# Shaping a minibinder for a TRASH domain-containing protein

A tryptophan sits on a helix of our target, a TRASH domain-containing protein, with a proline about a turn away and a loop bearing lysines and a glutamine just before it. A 66-residue minibinder lays three beta strands across this patch.

The target sequence: MLIAALLITATATSVRAQELSEHDKIHVAVQEICPISGQKLGSMGTPLKVKIGEEIVFVCCKGCLKKQVNPTHWATIHNNFAKAQGICPVMENKLSAKAKWTIVDGQIFYVCCPPCTEKIAKDPKAYMKKLDELYLASLKSAQK

The starting binder: QEERESYPYGKLYFFKLEGIYYVFLILLDKKGNYHYRFEGSDDEREARRFKRRLRREMRRYLRRVQ

Here is the predicted structure of the unmutated complex.
Amino acid sequence: MLIAALLITATATSVRAQELSEHDKIHVAVQEICPISGQKLGSMGTPLKVKIGEEIVFVCCKGCLKKQVNPTHWATIHNNFAKAQGICPVMENKLSAKAKWTIVDGQIFYVCCPPCTEKIAKDPKAYMKKLDELYLASLKSAQK
Amino acid sequence: QEERESYPYGKLYFFKLEGIYYVFLILLDKKGNYHYRFEGSDDEREARRFKRRLRREMRRYLRRVQ
């Protein structure tokens, strides 16, 4: 059994000034602010995709790449993710204040119960697509 | 209220925001890069268990970064 594939991914953490995919644009809109500066994403140019801890998130500009994450801003973007998700993507019931979370492929998901974590881990592409749909629906609702 | 334990290469935060208790660990390495751990719970007892665990992790790290 070869494990070499696990070692290759270490170089993918570099931030690039690239065009954002439709998936990325949805996630930027939901995140809303930079976890470092607190600035609205987009106000300083195209947000940069970065890995902070186990999560892939966005920062407002290159100037933030060497600065410390602000704990309150970090908590704020996670509240934004939870609110935009709204329901457990597995059970499709409304999330409560006791909701748990899991991180799969750099993406946080909120779940109603621990068995839902296992389901997401077994099919991350399907649940990422579901999450994008939930986020998009949330954004459309807020714009009205 | 925010509780903070600060050292040159490590900071540990405990605070409540919108009904959730957060524990946030920030570690600084010799190259100037930051490393993060983040935990949260609506249950203060559970969050304080996270805080104790992350404090132990921070103390181990601080001994090694010298």

Each mutant is compared with the baseline, the best design so far, and every replacement is in the binder. All structures and effects described here are model predictions, with no experimental testing behind them.

## 1. Phe24Tyr and Glu39Ser

With Phe24Tyr and Glu39Ser, computed binding drops sharply. In the baseline, Phe24 on strand 3 rests against the target's Val69, Pro71 and Trp74, while Glu39 on strand 4 grazes target Trp101. The mutant cannot be placed reliably. A hydroxyl may be unwelcome in that greasy patch, though the two replacements cannot be judged separately.

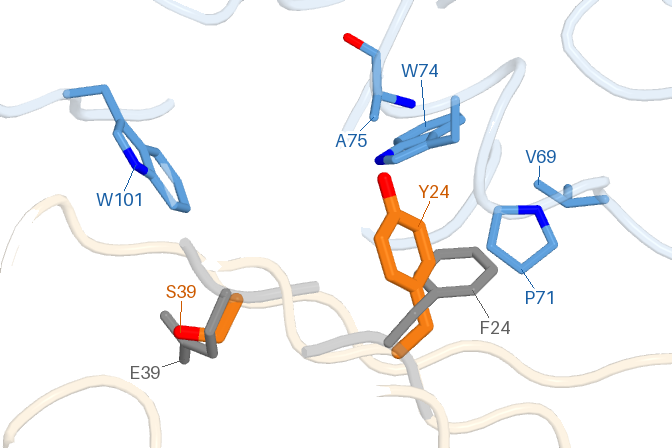
Phe24Tyr and Glu39Ser, with old side chains gray, new ones orange, and target Val69, Pro71, Trp74 and Trp101 blue. In every panel, a dashed line is a polar contact in that particular model; the text counts only contacts that most of the models share.

## 2. Leu17Val and Glu46Asp

Leu17Val plus Glu46Asp lowers computed binding. Leucine on strand 2 lies against target Ala75, which valine hardly reaches. On the binder's helix, aspartate loses glutamate's faint contact with target Lys100. Both side chains get shorter, so lost reach is a plausible cause.

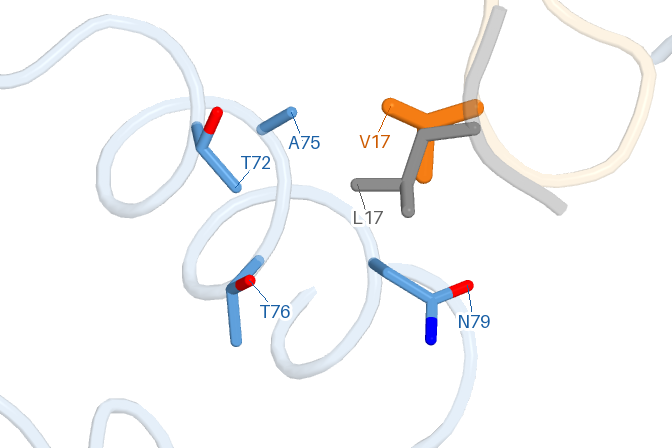
Leu17Val beside target Thr72, Ala75, Thr76 and Asn79.

## 3. Phe38Leu

Phe38Leu alone takes computed binding down. The strand 4 phenylalanine meets the target's Trp74 and His78, whereas leucine keeps only Trp74. A broad, flat ring probably covers these aromatic neighbors better.

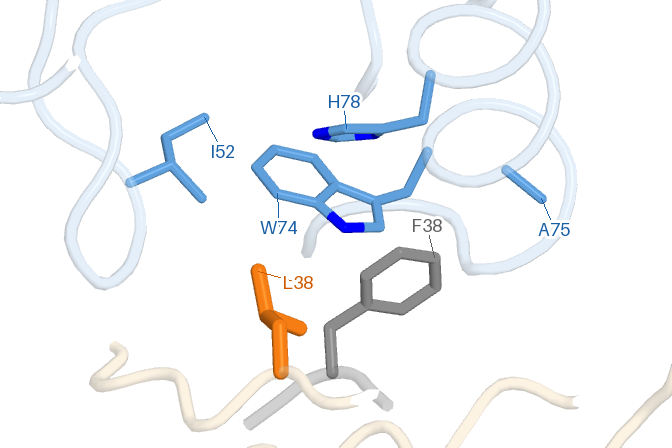
Phe38Leu among target Ile52, Trp74, Ala75 and His78.

## 4. Phe15Ile and Tyr34Thr

Pairing Phe15Ile with Tyr34Thr leaves computed binding about level, so the baseline stays. On strand 2, Phe15 covers target Pro71, Thr72 and Ala75, and isoleucine retains just Pro71. On strand 4, threonine gives up tyrosine's contact with target Lys67 and Gln68. Binder Leu17 picks up target Thr76, which may offset some of the loss.

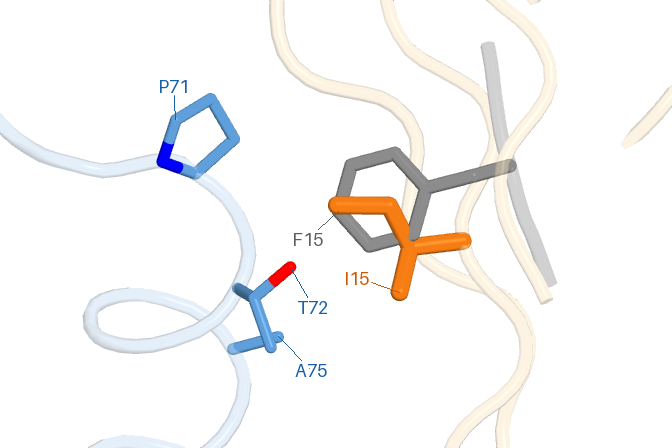
Phe15Ile facing target Pro71, Thr72 and Ala75.

## 5. Tyr22Leu and Tyr34Thr

When Tyr22Leu accompanies Tyr34Thr, computed binding plunges, and no dependable arrangement emerges. Baseline Tyr22, on strand 3, leans on target Ala75 and hydrogen-bonds to target Asn79. Because the previous mutant tolerates Tyr34Thr, suspicion falls on losing the ring at 22, or on losing both rings together.

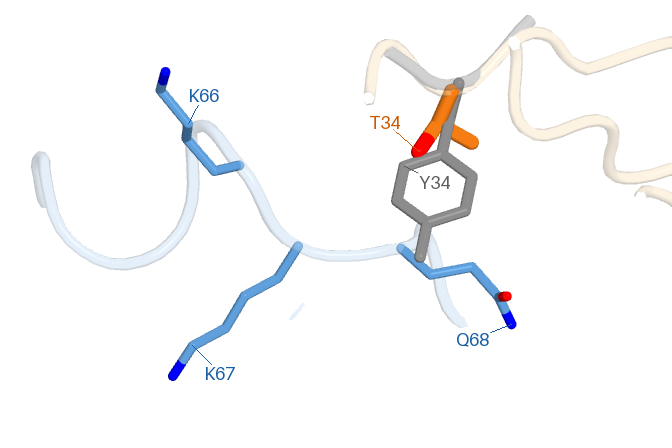
Tyr34Thr, laid onto the baseline pose, near target Lys66, Lys67 and Gln68.

## 6. Phe15Met and Glu46Ile

Phe15Met and Glu46Ile make little difference to computed binding, and neither is kept. Methionine holds target Pro71 while releasing Thr72 and Ala75, and Ile46 makes no lasting contact. Binder Asp42 gains a hydrogen bond to the backbone of target Lys98. Position 15 seems able to manage without a ring.

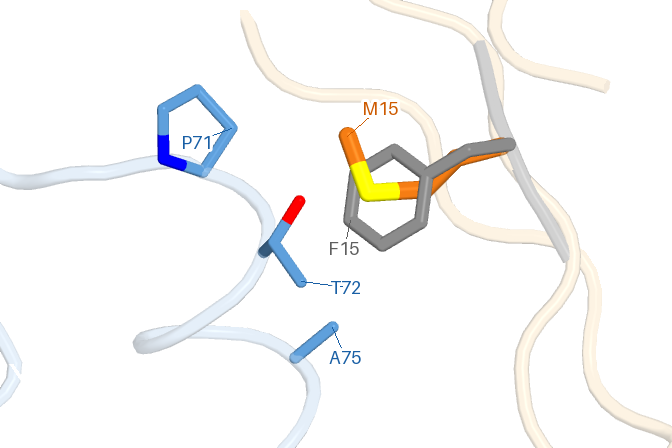
Phe15Met near target Pro71, Thr72 and Ala75, with the old binder laid onto the new pose.

## 7. Tyr22Phe and Ile26Ser

With Tyr22Phe and Ile26Ser, computed binding goes up, and this mutant becomes the baseline. Phe22 still rests on target Ala75 but lacks the hydroxyl that bonds to Asn79. On strand 3, serine only brushes target Gln68, which isoleucine presses against, and binder Tyr13 now hydrogen-bonds to that glutamine. The smaller residue may make room for this bond, although either replacement could be responsible for the gain.

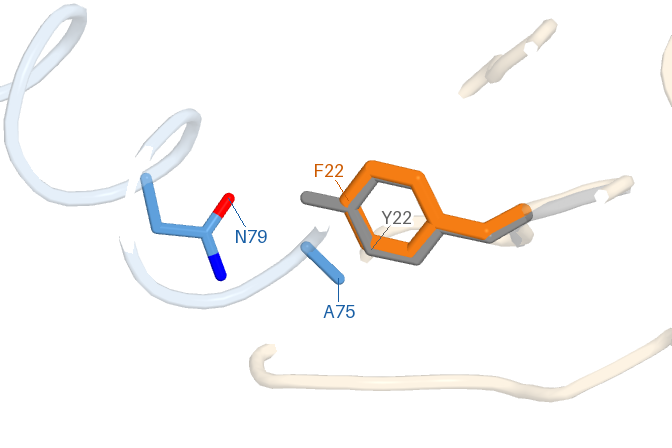
Tyr22Phe beside target Ala75 and Asn79, with the old binder laid onto the new pose.

## 8. Leu17His and Phe24Met

Leu17His plus Phe24Met raises computed binding, and both carry forward. Histidine keeps target Ala75 and trades contact with Thr76 for a hydrogen bond to Asn79. Flexible methionine keeps target Val69 and Pro71, leaving Trp74 and reaching Gln68.

Elsewhere, binder Tyr13 settles against target Gln68, binder Ser26 hydrogen-bonds to it, and binder Glu18 bonds to target Asn79. These gains apparently outweigh binder Phe15 losing target Thr72 and binder Phe38 losing target His78 and Trp101. The credit belongs to the pair.

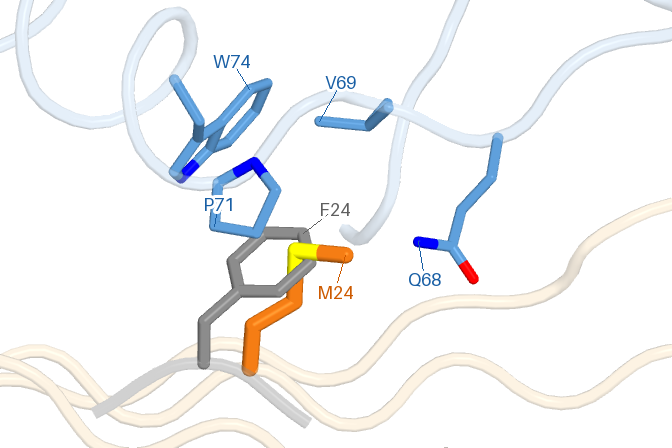
Phe24Met among target Gln68, Val69, Pro71 and Trp74.

## 9. Tyr13Phe and Phe38Leu

Together, Tyr13Phe and Phe38Leu send computed binding far down, leaving the binder's placement uncertain. Position 13, on strand 2, loses the hydroxyl that bonds to target Gln68. Position 38 loses the ring that now lies against target Ile52, Gly53 and Trp74. Both losses may contribute.

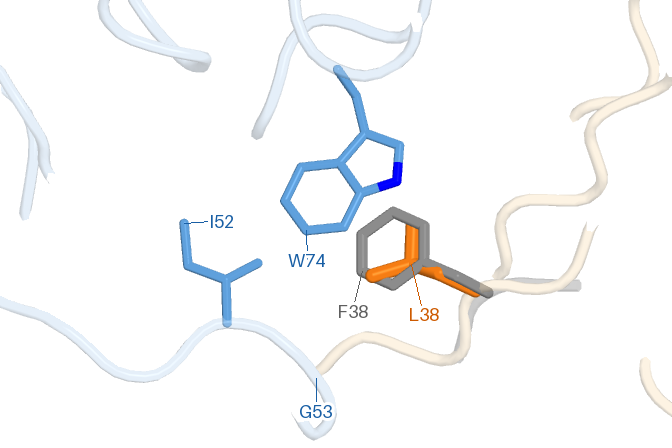
Phe38Leu beside target Ile52, Gly53 and Trp74.

## 10. Ser26Thr

Ser26Thr cuts computed binding steeply. Threonine still touches target Gln68, but serine's hydrogen bond disappears, and binder Tyr13, Met24 and Tyr36 stop nestling against that glutamine. The added methyl group seems to disturb the whole cluster. Like the original isoleucine, threonine branches close to the backbone, where space may be tight.

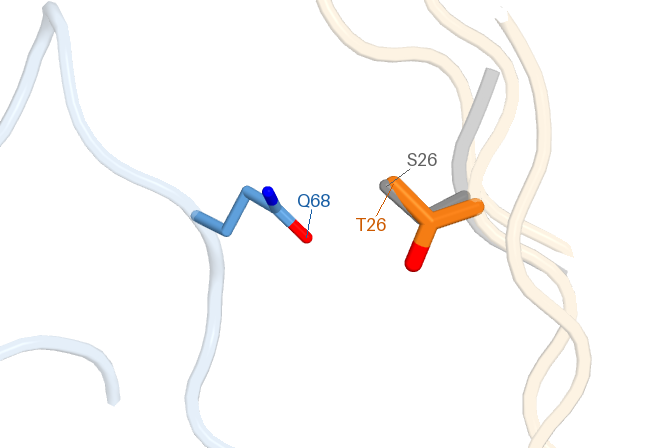
Ser26Thr next to target Gln68.

## 11. Phe38Lys

After Phe38Lys, computed binding falls a long way, and the model finds no convincing fit. A flexible, charged side chain is probably a poor substitute for a ring against the largely nonpolar surface of target Ile52, Gly53 and Trp74.

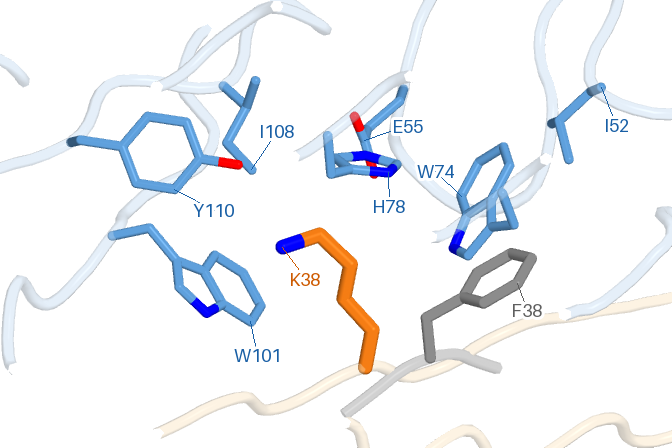
Phe38Lys with surrounding target residues, including Ile52, Glu55, Trp74 and His78.

## 12. Tyr34His and Phe38Leu

Combining Tyr34His with Phe38Leu brings a large drop in computed binding. Tyr34 spans target Lys66, Lys67 and Gln68, but the smaller histidine reaches only Gln68. Leucine keeps target Trp74 and exchanges Ile52 and Gly53 for His78.

The binder shifts. Its His17 and Phe22 gain contacts along the target helix, while its Tyr13 and Met24 let go of target Gln68. More contact with the helix does not appear to repay the losses at the loop.

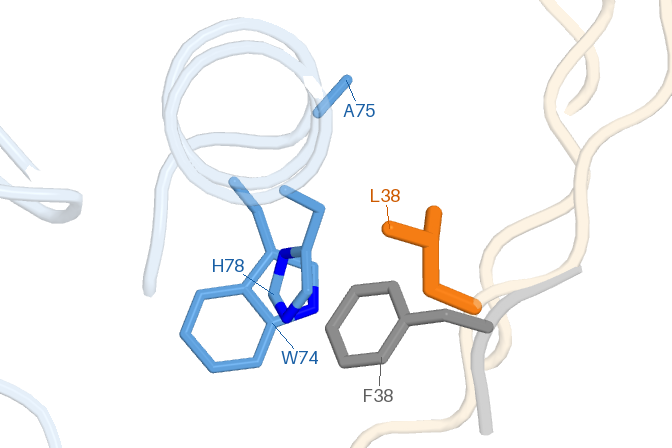
Phe38Leu near target Trp74, Ala75 and His78, with the old binder laid onto the new pose.

## 13. Phe22Tyr and Tyr36Val

With Phe22Tyr and Tyr36Val, computed binding goes down. The restored Tyr22 meets target Ala75 without recovering its bond to Asn79. On strand 4, Tyr36 touches target Ile52, Gln68 and Val69 and hydrogen-bonds to the Val69 backbone. Valine's side chain cannot make that bond, and touches Ile52 and Trp74. The pose moves, again separating binder Tyr13 and Met24 from target Gln68, and new contacts elsewhere seem insufficient to compensate.

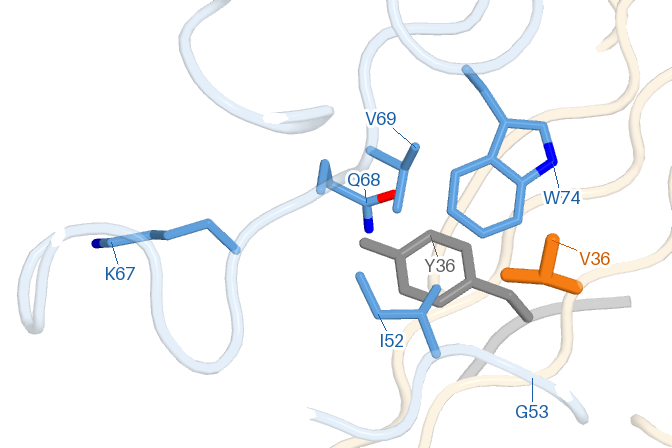
Tyr36Val among target Ile52, Gln68, Val69 and Trp74.

## 14. Tyr13Phe and Ser26Thr

Tyr13Phe with Ser26Thr greatly reduces computed binding. Phe13 retains only target Pro71, and Thr26 scarcely reaches target Gln68. Neither hydrogen-bonds to the glutamine, and binder Met24 and Tyr36 lose it too. Since Ser26Thr is so costly alone, the share due to Tyr13Phe is unclear.

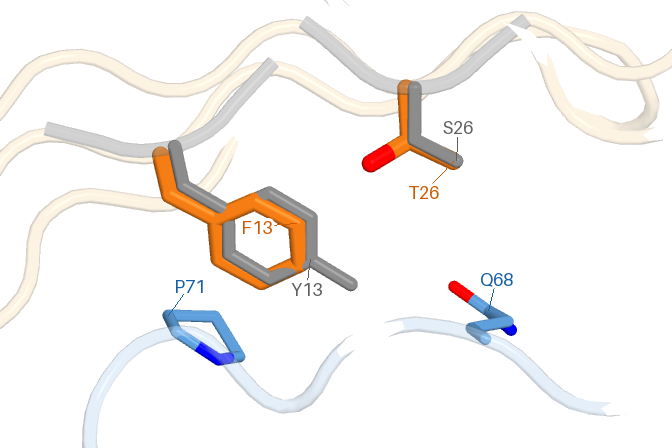
Tyr13Phe and Ser26Thr beside target Gln68 and Pro71.

## 15. Phe15Leu

Phe15Leu lifts computed binding and joins the baseline. Leucine keeps target Pro71 and gives up Ala75, while binder Phe22 gains target His78. Leucine's shape may let the sheet settle better. However, isoleucine and methionine also keep Pro71 in earlier paired mutants without a gain, so the contacts do not fully explain this result.

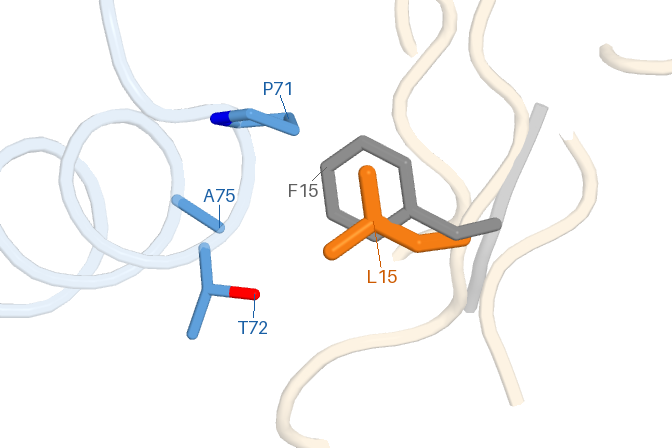
Phe15Leu facing target Pro71, Thr72 and Ala75.

## 16. Lys11Tyr

Lys11Tyr brings computed binding down and is not retained. Both side chains at this strand 2 position merely skim target Gln68, so the contacts offer no explanation.

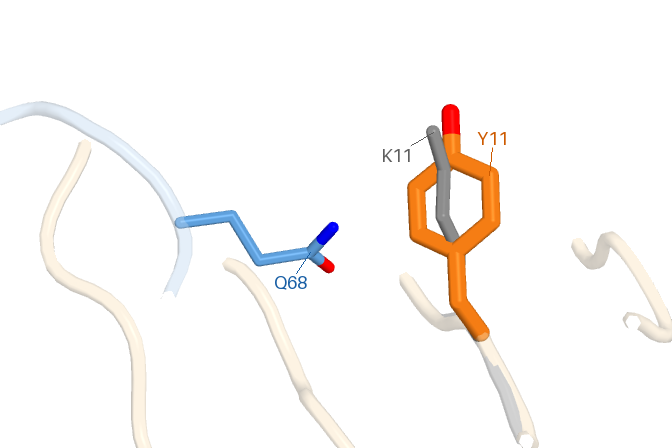
Lys11Tyr near target Gln68.

## What this target wants

The best design is mutant 15, which carries Phe15Leu, Leu17His, Tyr22Phe, Phe24Met and Ile26Ser. Its computed binding is far above the starting binder's, and its interface is predicted with confidence.

The final sequence: QEERESYPYGKLYFLKHEGIYFVMLSLLDKKGNYHYRFEGSDDEREARRFKRRLRREMRRYLRRVQ

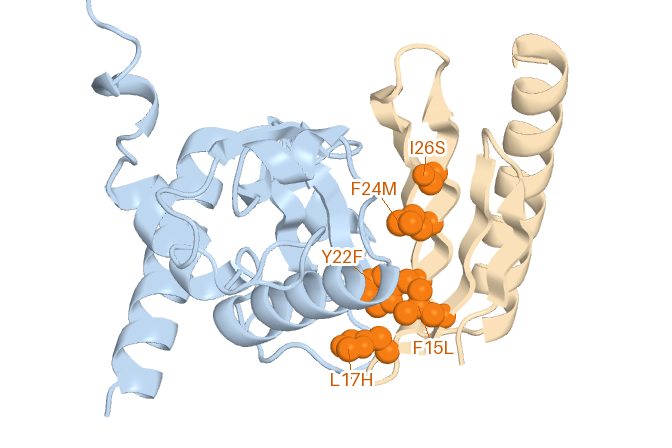
The final complex, with the target pale blue, the binder pale orange, and side chains that differ from the start as orange spheres.

The predictions favor a binder that surrounds target Gln68, with hydrogen bonds from a tyrosine at 13 and a small serine at 26. Binder Tyr34 lies along the same loop, and binder Tyr36 bonds to the backbone of target Val69. At 38, they favor phenylalanine against target Ile52, Gly53 and Trp74.

Around target Pro71, the favored design uses nonpolar leucine at 15 and methionine at 24. Over target Ala75 it places rings, histidine at 17 and phenylalanine at 22, though each arrives in a paired mutant. Polar contacts line the edges: binder Glu18 with target Asn79, binder Asn33 and the Lys31 backbone with target Lys66, and binder Asp42 in a salt bridge with target Lys100.

The predictions argue most directly against threonine at 26, leucine or lysine at 38, and tyrosine at 11. Paired mutants also caution against leucine at 22, tyrosine at 24, and giving up the tyrosines at 13 or 36. Once the cluster around target Gln68 has formed, every mutant that breaks it has lower computed binding.